User: How does a binder grip a patch where exposed hydrophobic side chains sit among negatively charged glutamates? My target is dUTP diphosphatase, and I have a 70-residue helical minibinder.

Target: MRPQRQYHNDAGFDLSTKMPVLIYPGEVIYVATGYYPDKHDIPDGSVGLVFARSSLSKKGLLLANSVGVIDAGYEGEVLVPLWNMSKDTPVVLEEHERIAQIVIVKLEGTSALYAQPPVQAGERGKGGFGSTGKVN

Starting binder: MSKLEEYRRRFPKVNDQAYMEHIQLLLNGEADDDSPFTPEQIERAEARFEYFISLPEGQRALRRYLGLDD

Predicted starting complex, target first:
Amino acid sequence: MRPQRQYHNDAGFDLSTKMPVLIYPGEVIYVATGYYPDKHDIPDGSVGLVFARSSLSKKGLLLANSVGVIDAGYEGEVLVPLWNMSKDTPVVLEEHERIAQIVIVKLEGTSALYAQPPVQAGERGKGGFGSTGKVN
Amino acid sequence: MSKLEEYRRRFPKVNDQAYMEHIQLLLNGEADDDSPFTPEQIERAEARFEYFISLPEGQRALRRYLGLDD
């Protein structure tokens, strides 16, 4: 399902749960959104940034990765890692519950950091969390 | 008695198809859709499902998802 804005001046497009989700106290769950970006959604030279909606804090949830970074060329499903901070209270999310928003941002292409060759040749494809081997 | 039969007696408005679909929903990506689930994965999913339906909000979410609420 394609992300939608609530109002035409909003910078963010809503990401919603694909199905009901249970998150145990203290658990991190990679929540499926059913959104697979096409190559025009996040063009070359841009990035998708995934932010929590304010409603998450009312449920005791945070993004486990703070802000999701969706590179241009990512072909996989956008997953939203939610952390239940409660010590004793489970959280239930319903189908199509809005949990996050994606904002498309143009990169500052003149940064000298982009002059460095990447560690890997080629494109990212469907690689996501931990696929590049930099997991801690 | 199977856990499905016990589940039906506790929640008589949820049928066999609904139970099996919900097992899939609660695996939370531990197995891909094309692979058979291991017995351990199924056992964890069933326990997670039982806990989910023990919560009032879980029962409401399940009924809405399955179109069983009136």
């Amino acid at each position: 399902m394609r992300p939608q804005r609530q109002y035409h001046n909003d910078a963010g497009f809503d990401l919603s749960t694909k199905m009901p989700v249970l998150i145990y106290p203290g658990e991190v769950i990679y929540v499926a959104t059913g959104y697979y970006p096409d190559k025009h959604d996040i063009p070359d030279g841009s990035v998708g940034l995934v932010f929590a909606r304010s409603s998450l804090s009312k449920k005791g949830l945070l993004l486990a990765n703070s802000v999701g970074v969706i590179d241009a060329g990512y072909e996989g499903e956008v997953l939203v890692p939610l952390w239940n901070m409660s010590k004793d209270t489970p959280v239930v999310l319903e189908e199509h519950e809005r949990i996050a928003q994606i904002v498309i941002v143009k990169l500052e292409g003149t940064s000298a950091l982009y002059a460095q060759p990447p560690v890997q040749a080629g494109e990212r494809g469907k690689g996501g969390f931990g696929s590049t081997g930099k997991v801690n | 008695m199977s856990k499905l039969e016990e589940y039906r007696r506790r929640f008589p408005k949820v049928n066999d198809q609904a139970y099996m679909e919900h097992i899939q929903l609660l695996l939370n990506g531990e197995a891909d859709d094309d692979s058979p689930f291991t017995p351990e994965q199924i056992e964890r999913a069933e326990a997670r499902f039982e806990y989910f339906i023990s919560l009032p909000e879980g029962q409401r979410a399940l009924r809405r998802y399955l179109g069983l609420d009136d």

Model: It has to cover the nonpolar groups while leaving the charges with water or a suitable partner. The structures and binding effects here are all computed, and only experiments could confirm them. Every change is in the binder, and each mutant is compared with the baseline, the best design so far.

User: Does Ala61Ile with Tyr65Met leave binding unchanged?

Model: No, predicted binding drops sharply. In the baseline, binder Ala61 rests against target Glu94, and binder Tyr65 against target Pro20 and Glu95. The mutant cannot be placed reliably, so crowding at 61 and loss of the ring at 65 are only possible explanations.

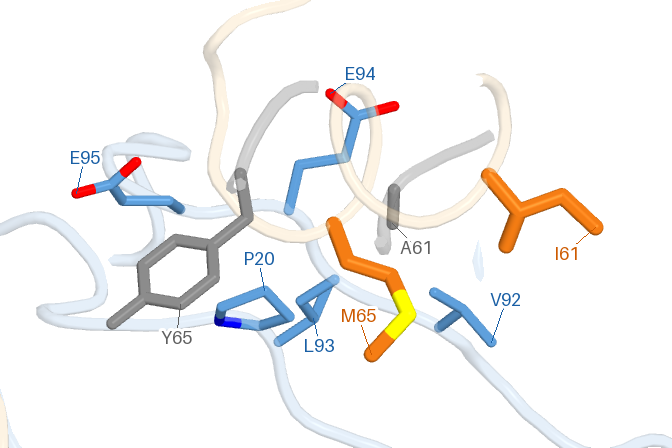
Ala61Ile and Tyr65Met near target Pro20, Glu94 and Glu95, with old side chains gray, new ones orange and target residues blue. Throughout, dashed lines are the polar contacts of just the one model drawn; the text goes by what most predictions agree on, which may be fewer bonds.

User: Hypothetically, would Phe11Pro, Asn28Arg and Ala47Tyr make binding worse or better?

Model: Better, by prediction, and this becomes the baseline. Binder Asn28 only grazes target Leu22 and Ile29, whereas the longer, positive arginine forms a salt bridge with target Glu95. Positions 11 and 47 make little or no contact either way. The binder also shifts, bringing its Tyr7 onto target Tyr24 and its Gln17 onto target Ile29, though its Asp16 nears the like charge of target Glu27. The bridge plausibly helps, but no change is isolated.

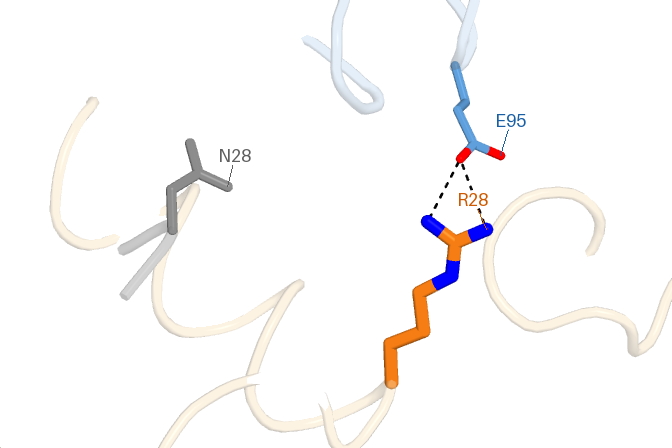
Asn28Arg beside target Glu95.

User: Is Gln17Phe with Gln24Arg something I'd regret ordering?

Model: Probably; predicted binding gets far worse. Binder Gln24 lies against target Met19 and Pro20 and hydrogen-bonds to the proline's backbone, while arginine finds no lasting partner. Binder residue 17 moves from target Ile29 to that pair, and in the shifted pose binder Glu21 and Leu25 both leave target Met19.

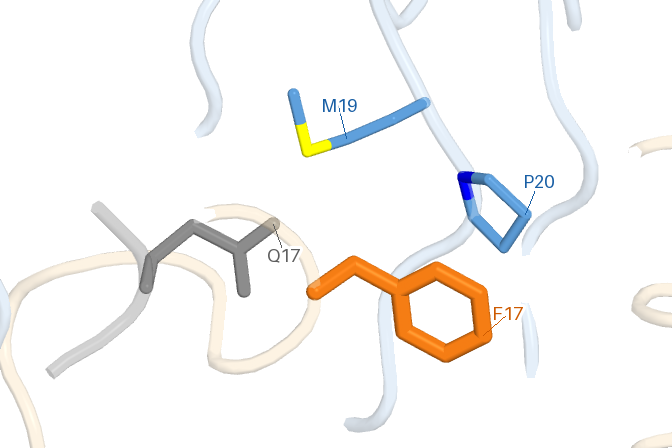
Gln17Phe with target Met19 and Pro20.

User: Is binding lost with Gln24Leu?

Model: No, a gain is predicted, and the change is kept. Leucine gives up the hydrogen bond but still covers target Met19 and Pro20, whose nonpolar side chains probably suit it better than an amide. Binder Gln17 takes over the bond to the target Pro20 backbone and also meets target Val21.

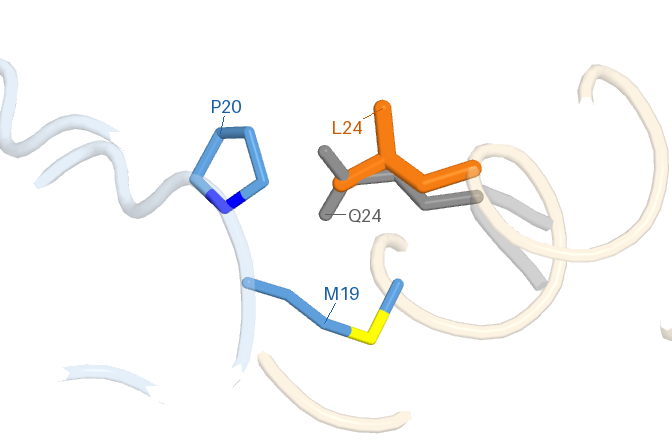
Gln24Leu with target Met19 and Pro20.

User: Does Leu24Ala with Arg64His leave binding unchanged?

Model: No, computed binding falls a long way. Alanine at 24 loses target Pro20 and scarcely reaches target Met19. At 64, a salt bridge to target Glu94 becomes a hydrogen bond from a mostly neutral histidine. Either loss could matter.

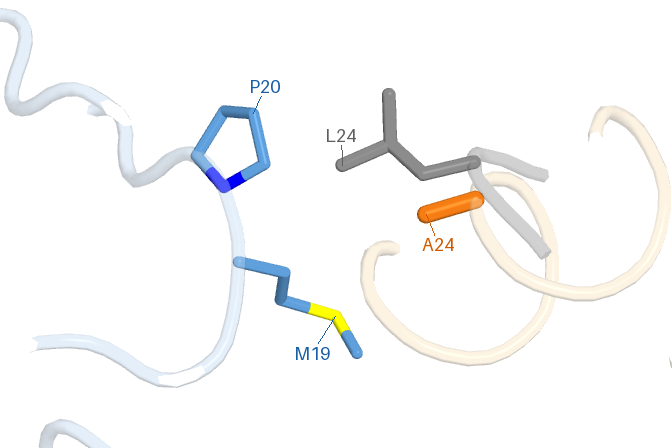
Leu24Ala with target Met19 and Pro20.

User: Would Leu55Val with Ala61Trp make binding worse or better?

Model: Much worse, in the prediction. Binder Leu55 normally touches target Pro90, and binder Ala61 target Glu94. Tryptophan may be too large for an alanine's space, but there is no dependable bound structure to check.

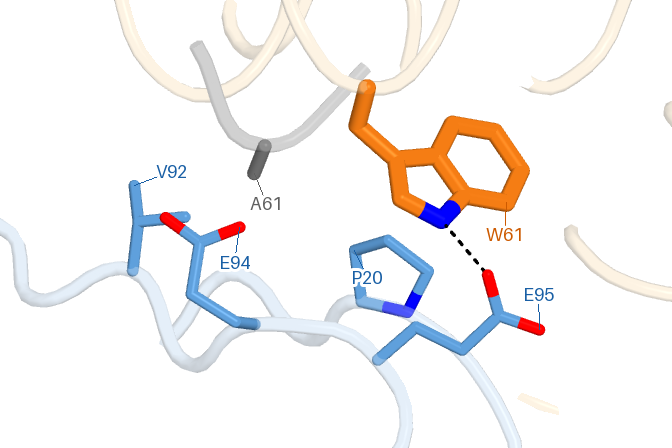
Ala61Trp near target Pro20, Val92, Glu94 and Glu95.

User: Would I regret ordering Arg48Glu?

Model: Probably; binding is expected to weaken. Binder Arg48 does several jobs on the target: it hydrogen-bonds to the Leu22 backbone, lies against Tyr24 and pairs with Glu27. Glutamate only brushes target Leu22 and Tyr24. It is shorter and oppositely charged, which likely explains the decline.

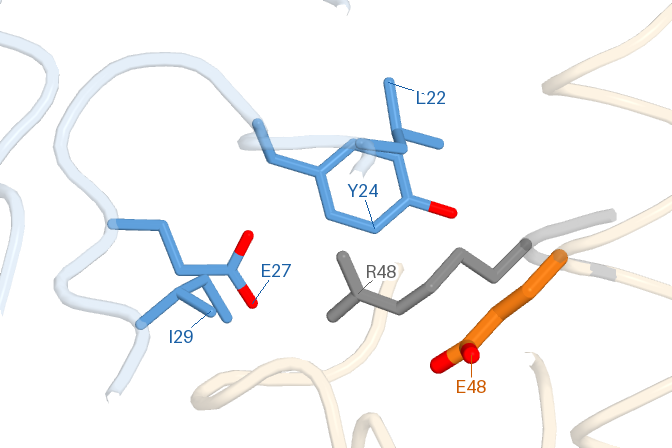
Arg48Glu among target Leu22, Tyr24, Glu27 and Ile29.

User: Is binding lost with Phe52Trp?

Model: Yes, predicted binding declines. Both rings contact target Pro20, Leu22 and Val92, so these contacts don't explain it. Binder Tyr47 loosens from target Tyr24, and the larger ring may simply fit less well.

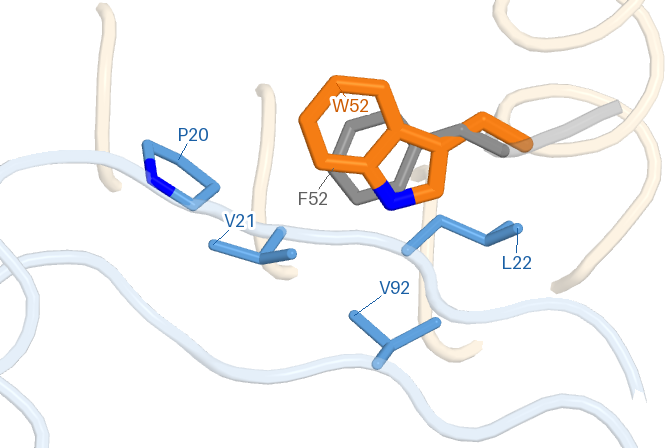
Phe52Trp with target Pro20, Leu22 and Val92.

User: Does Phe52Gly leave binding unchanged?

Model: No, modelled binding goes down steeply, and no convincing complex emerges. Glycine removes the ring that spans target Pro20, Leu22 and Val92, and may also destabilize the binder's third helix. Together with the tryptophan result, this suggests a site sized for phenylalanine.

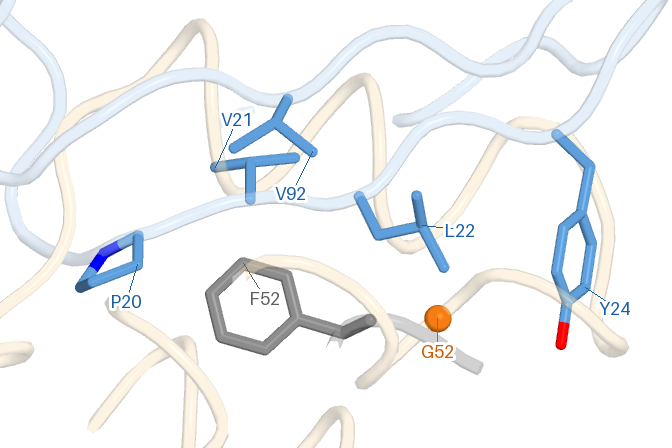
Phe52Gly near target Pro20, Leu22, Tyr24 and Val92.

User: Hypothetically, would Lys13Phe, Ala61His and Arg64Asn be worse or better?

Model: Far worse, as computed. Asparagine at 64 hardly reaches target Glu94, so that salt bridge goes. Histidine at 61 adds contact with target Val92, binder residue 13 stays peripheral, and the pose moves. Lost charge pairing and added bulk are both candidate causes.

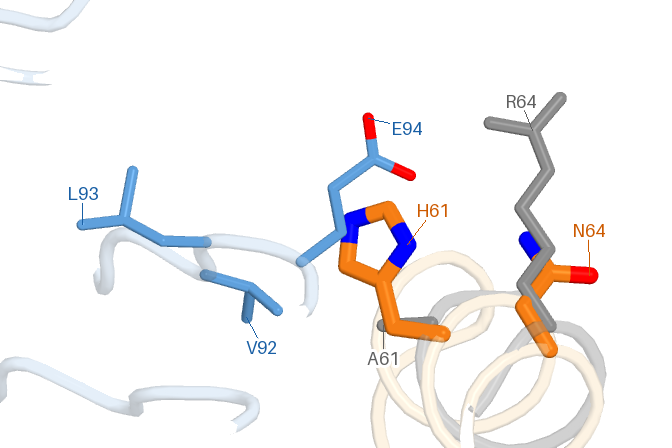
Ala61His and Arg64Asn beside target Val92, Leu93 and Glu94.

User: Is Leu4Phe with Ala18Pro something I'd regret ordering?

Model: No, it improves predicted binding, and both changes join the baseline. Neither position holds a contact with the target before or after. Binder Asn15 settles against target Tyr30 while binder Tyr47 eases off target Tyr24. The effect may be indirect, through the binder's shape; the contacts don't establish a cause.

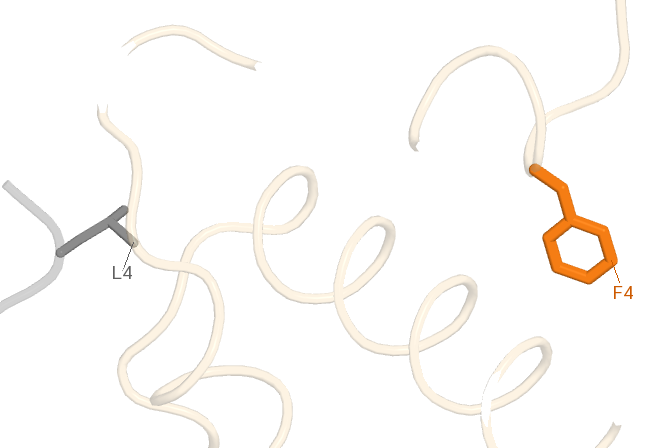
Leu4Phe, with no target residue close enough to draw.

User: Is binding lost with Tyr51Phe and Leu55Tyr?

Model: Yes, a large decline is predicted. Yet binder residue 51 keeps target Leu22, Tyr24 and Pro90, and binder residue 55 keeps target Pro90 and adds Val92. The visible losses lie elsewhere: binder Asn15 leaves target Tyr30, and binder Arg48 no longer packs against target Leu22. The local contacts don't show whether the missing hydroxyl or the added ring is responsible.

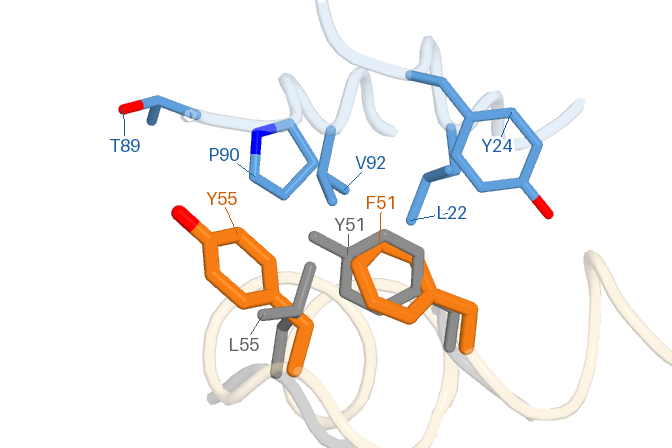
Tyr51Phe and Leu55Tyr with target Leu22, Tyr24, Pro90 and Val92.

User: Does Gly58Gln leave binding unchanged?

Model: No, expected binding drops heavily. Binder Gly58, in the fourth helix, just skims target Val92, and the mutant has no trustworthy bound arrangement. There may be no room for a long side chain here, or the backbone may need glycine's flexibility.

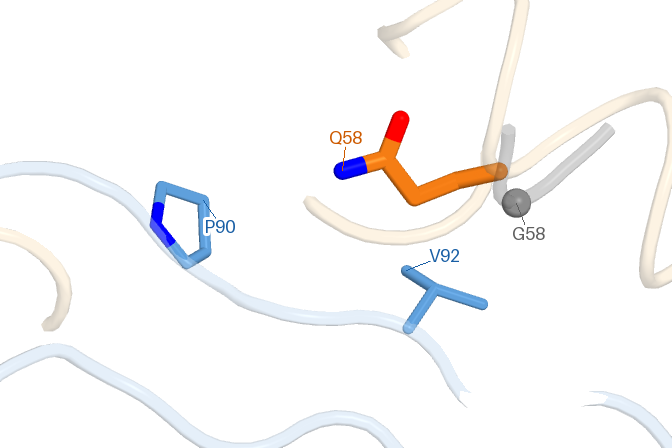
Gly58Gln near target Pro90 and Val92.

User: Would Tyr7Trp, Leu24Met and Arg48Phe make binding worse or better?

Model: Much worse, by prediction. Phenylalanine at 48 still meets target Tyr24, but cannot supply the salt bridge to target Glu27 or the hydrogen bond to target Leu22. Methionine at 24 retains leucine's partners, and binder residue 7 loses a faint contact with target Tyr24. Given Arg48Glu, losing the arginine is a likely contributor, though it isn't isolated here.

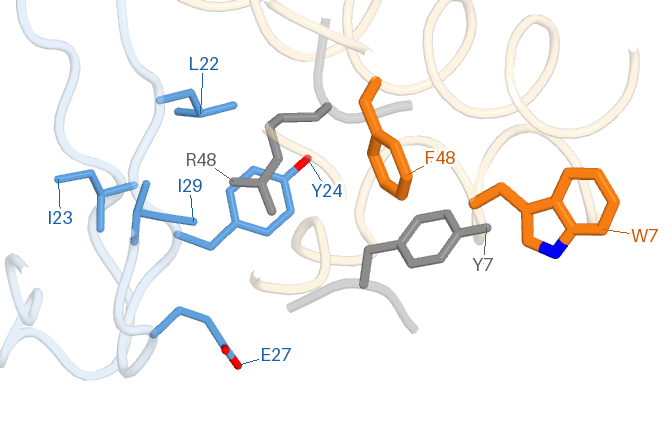
Arg48Phe and Tyr7Trp with target Leu22, Tyr24 and Glu27.

User: Would I regret ordering Asn15Asp, Ala61Glu and Tyr65Phe together?

Model: Probably; computed binding gets worse. Binder residue 15 loses both its packing and its backbone hydrogen bond with target Tyr30. Glutamate at 61 reaches target Pro20 and the target Glu95 backbone, but puts negative charge beside target Glu94, which loses its salt bridge to binder Arg60. Phenylalanine at 65 keeps tyrosine's partners, so the other two changes look more suspect.

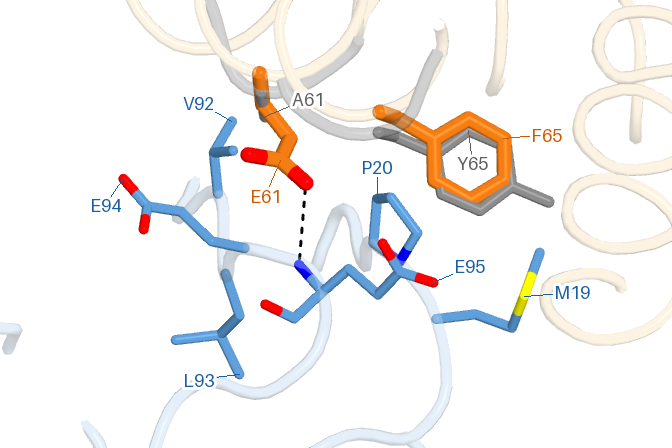
Ala61Glu and Tyr65Phe with target Met19, Pro20, Glu94 and Glu95.

User: Is binding lost with Arg44Ala and Tyr65Trp?

Model: No, predicted binding rises, and both changes are kept. Binder residue 44 only grazes target Tyr24 in either form. Tryptophan at 65 meets the same target residues as tyrosine, Met19, Pro20 and Glu95, and may cover them more fully. The contacts don't settle the cause, especially as binder Asn15 and Gln17 lose hydrogen bonds to the target backbone.

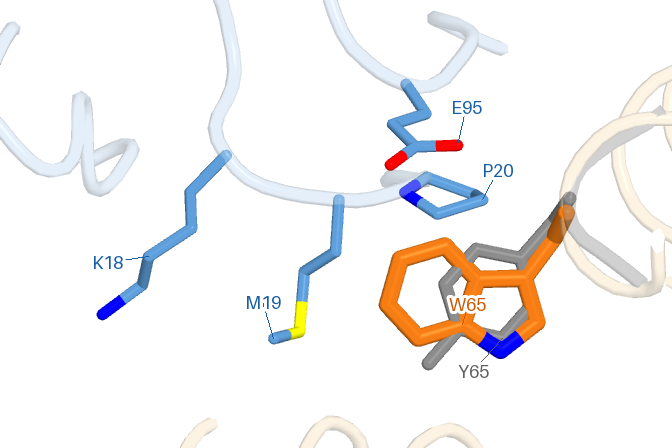
Tyr65Trp with target Lys18, Met19, Pro20 and Glu95.

User: Which design ranks highest overall?

Model: The current baseline, which is predicted to bind far better than the start and has a confidently modelled interface. It carries Leu4Phe, Phe11Pro, Ala18Pro, Gln24Leu, Asn28Arg, Arg44Ala, Ala47Tyr and Tyr65Trp.

Its sequence: MSKFEEYRRRPPKVNDQPYMEHILLLLRGEADDDSPFTPEQIEAAEYRFEYFISLPEGQRALRRWLGLDD

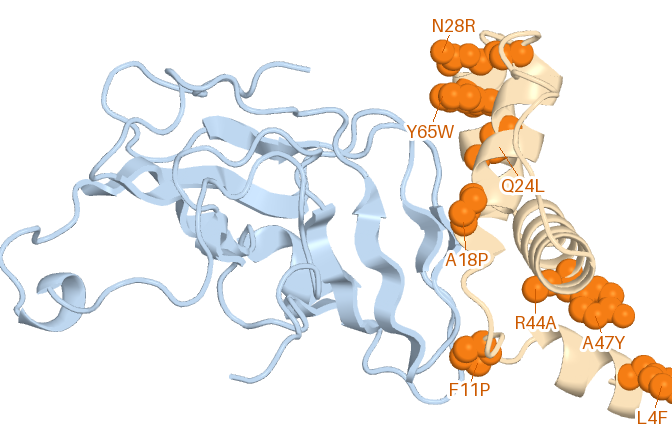
The whole final complex, with the target pale blue, the binder pale orange and side chains that differ from the start as orange spheres.

User: What does this target want from a binder?

Model: The predictions favor a closely fitted nonpolar center flanked by positive charges. In the center, binder Leu24 and Trp65 cover target Met19 and Pro20, binder Phe52 spans target Pro20, Leu22 and Val92, and binder Tyr51 and Leu55 meet target Pro90. Around it, binder Arg48 pairs with target Glu27, binder Arg28 with target Glu95, and binder Arg60 and Arg64 with target Glu94.

The clearest predicted preferences come from single changes in the binder: leucine over glutamine at 24, arginine over glutamate at 48, phenylalanine over tryptophan or glycine at 52, and glycine over glutamine at 58. Keeping alanine at 61 and arginine at 64 also looks favorable, though their replacements always come with other changes. The predictions argue against removing arginines that meet the target's glutamates, placing acids beside those glutamates, hollowing out the nonpolar center, or adding bulk at binder positions 58 and 61.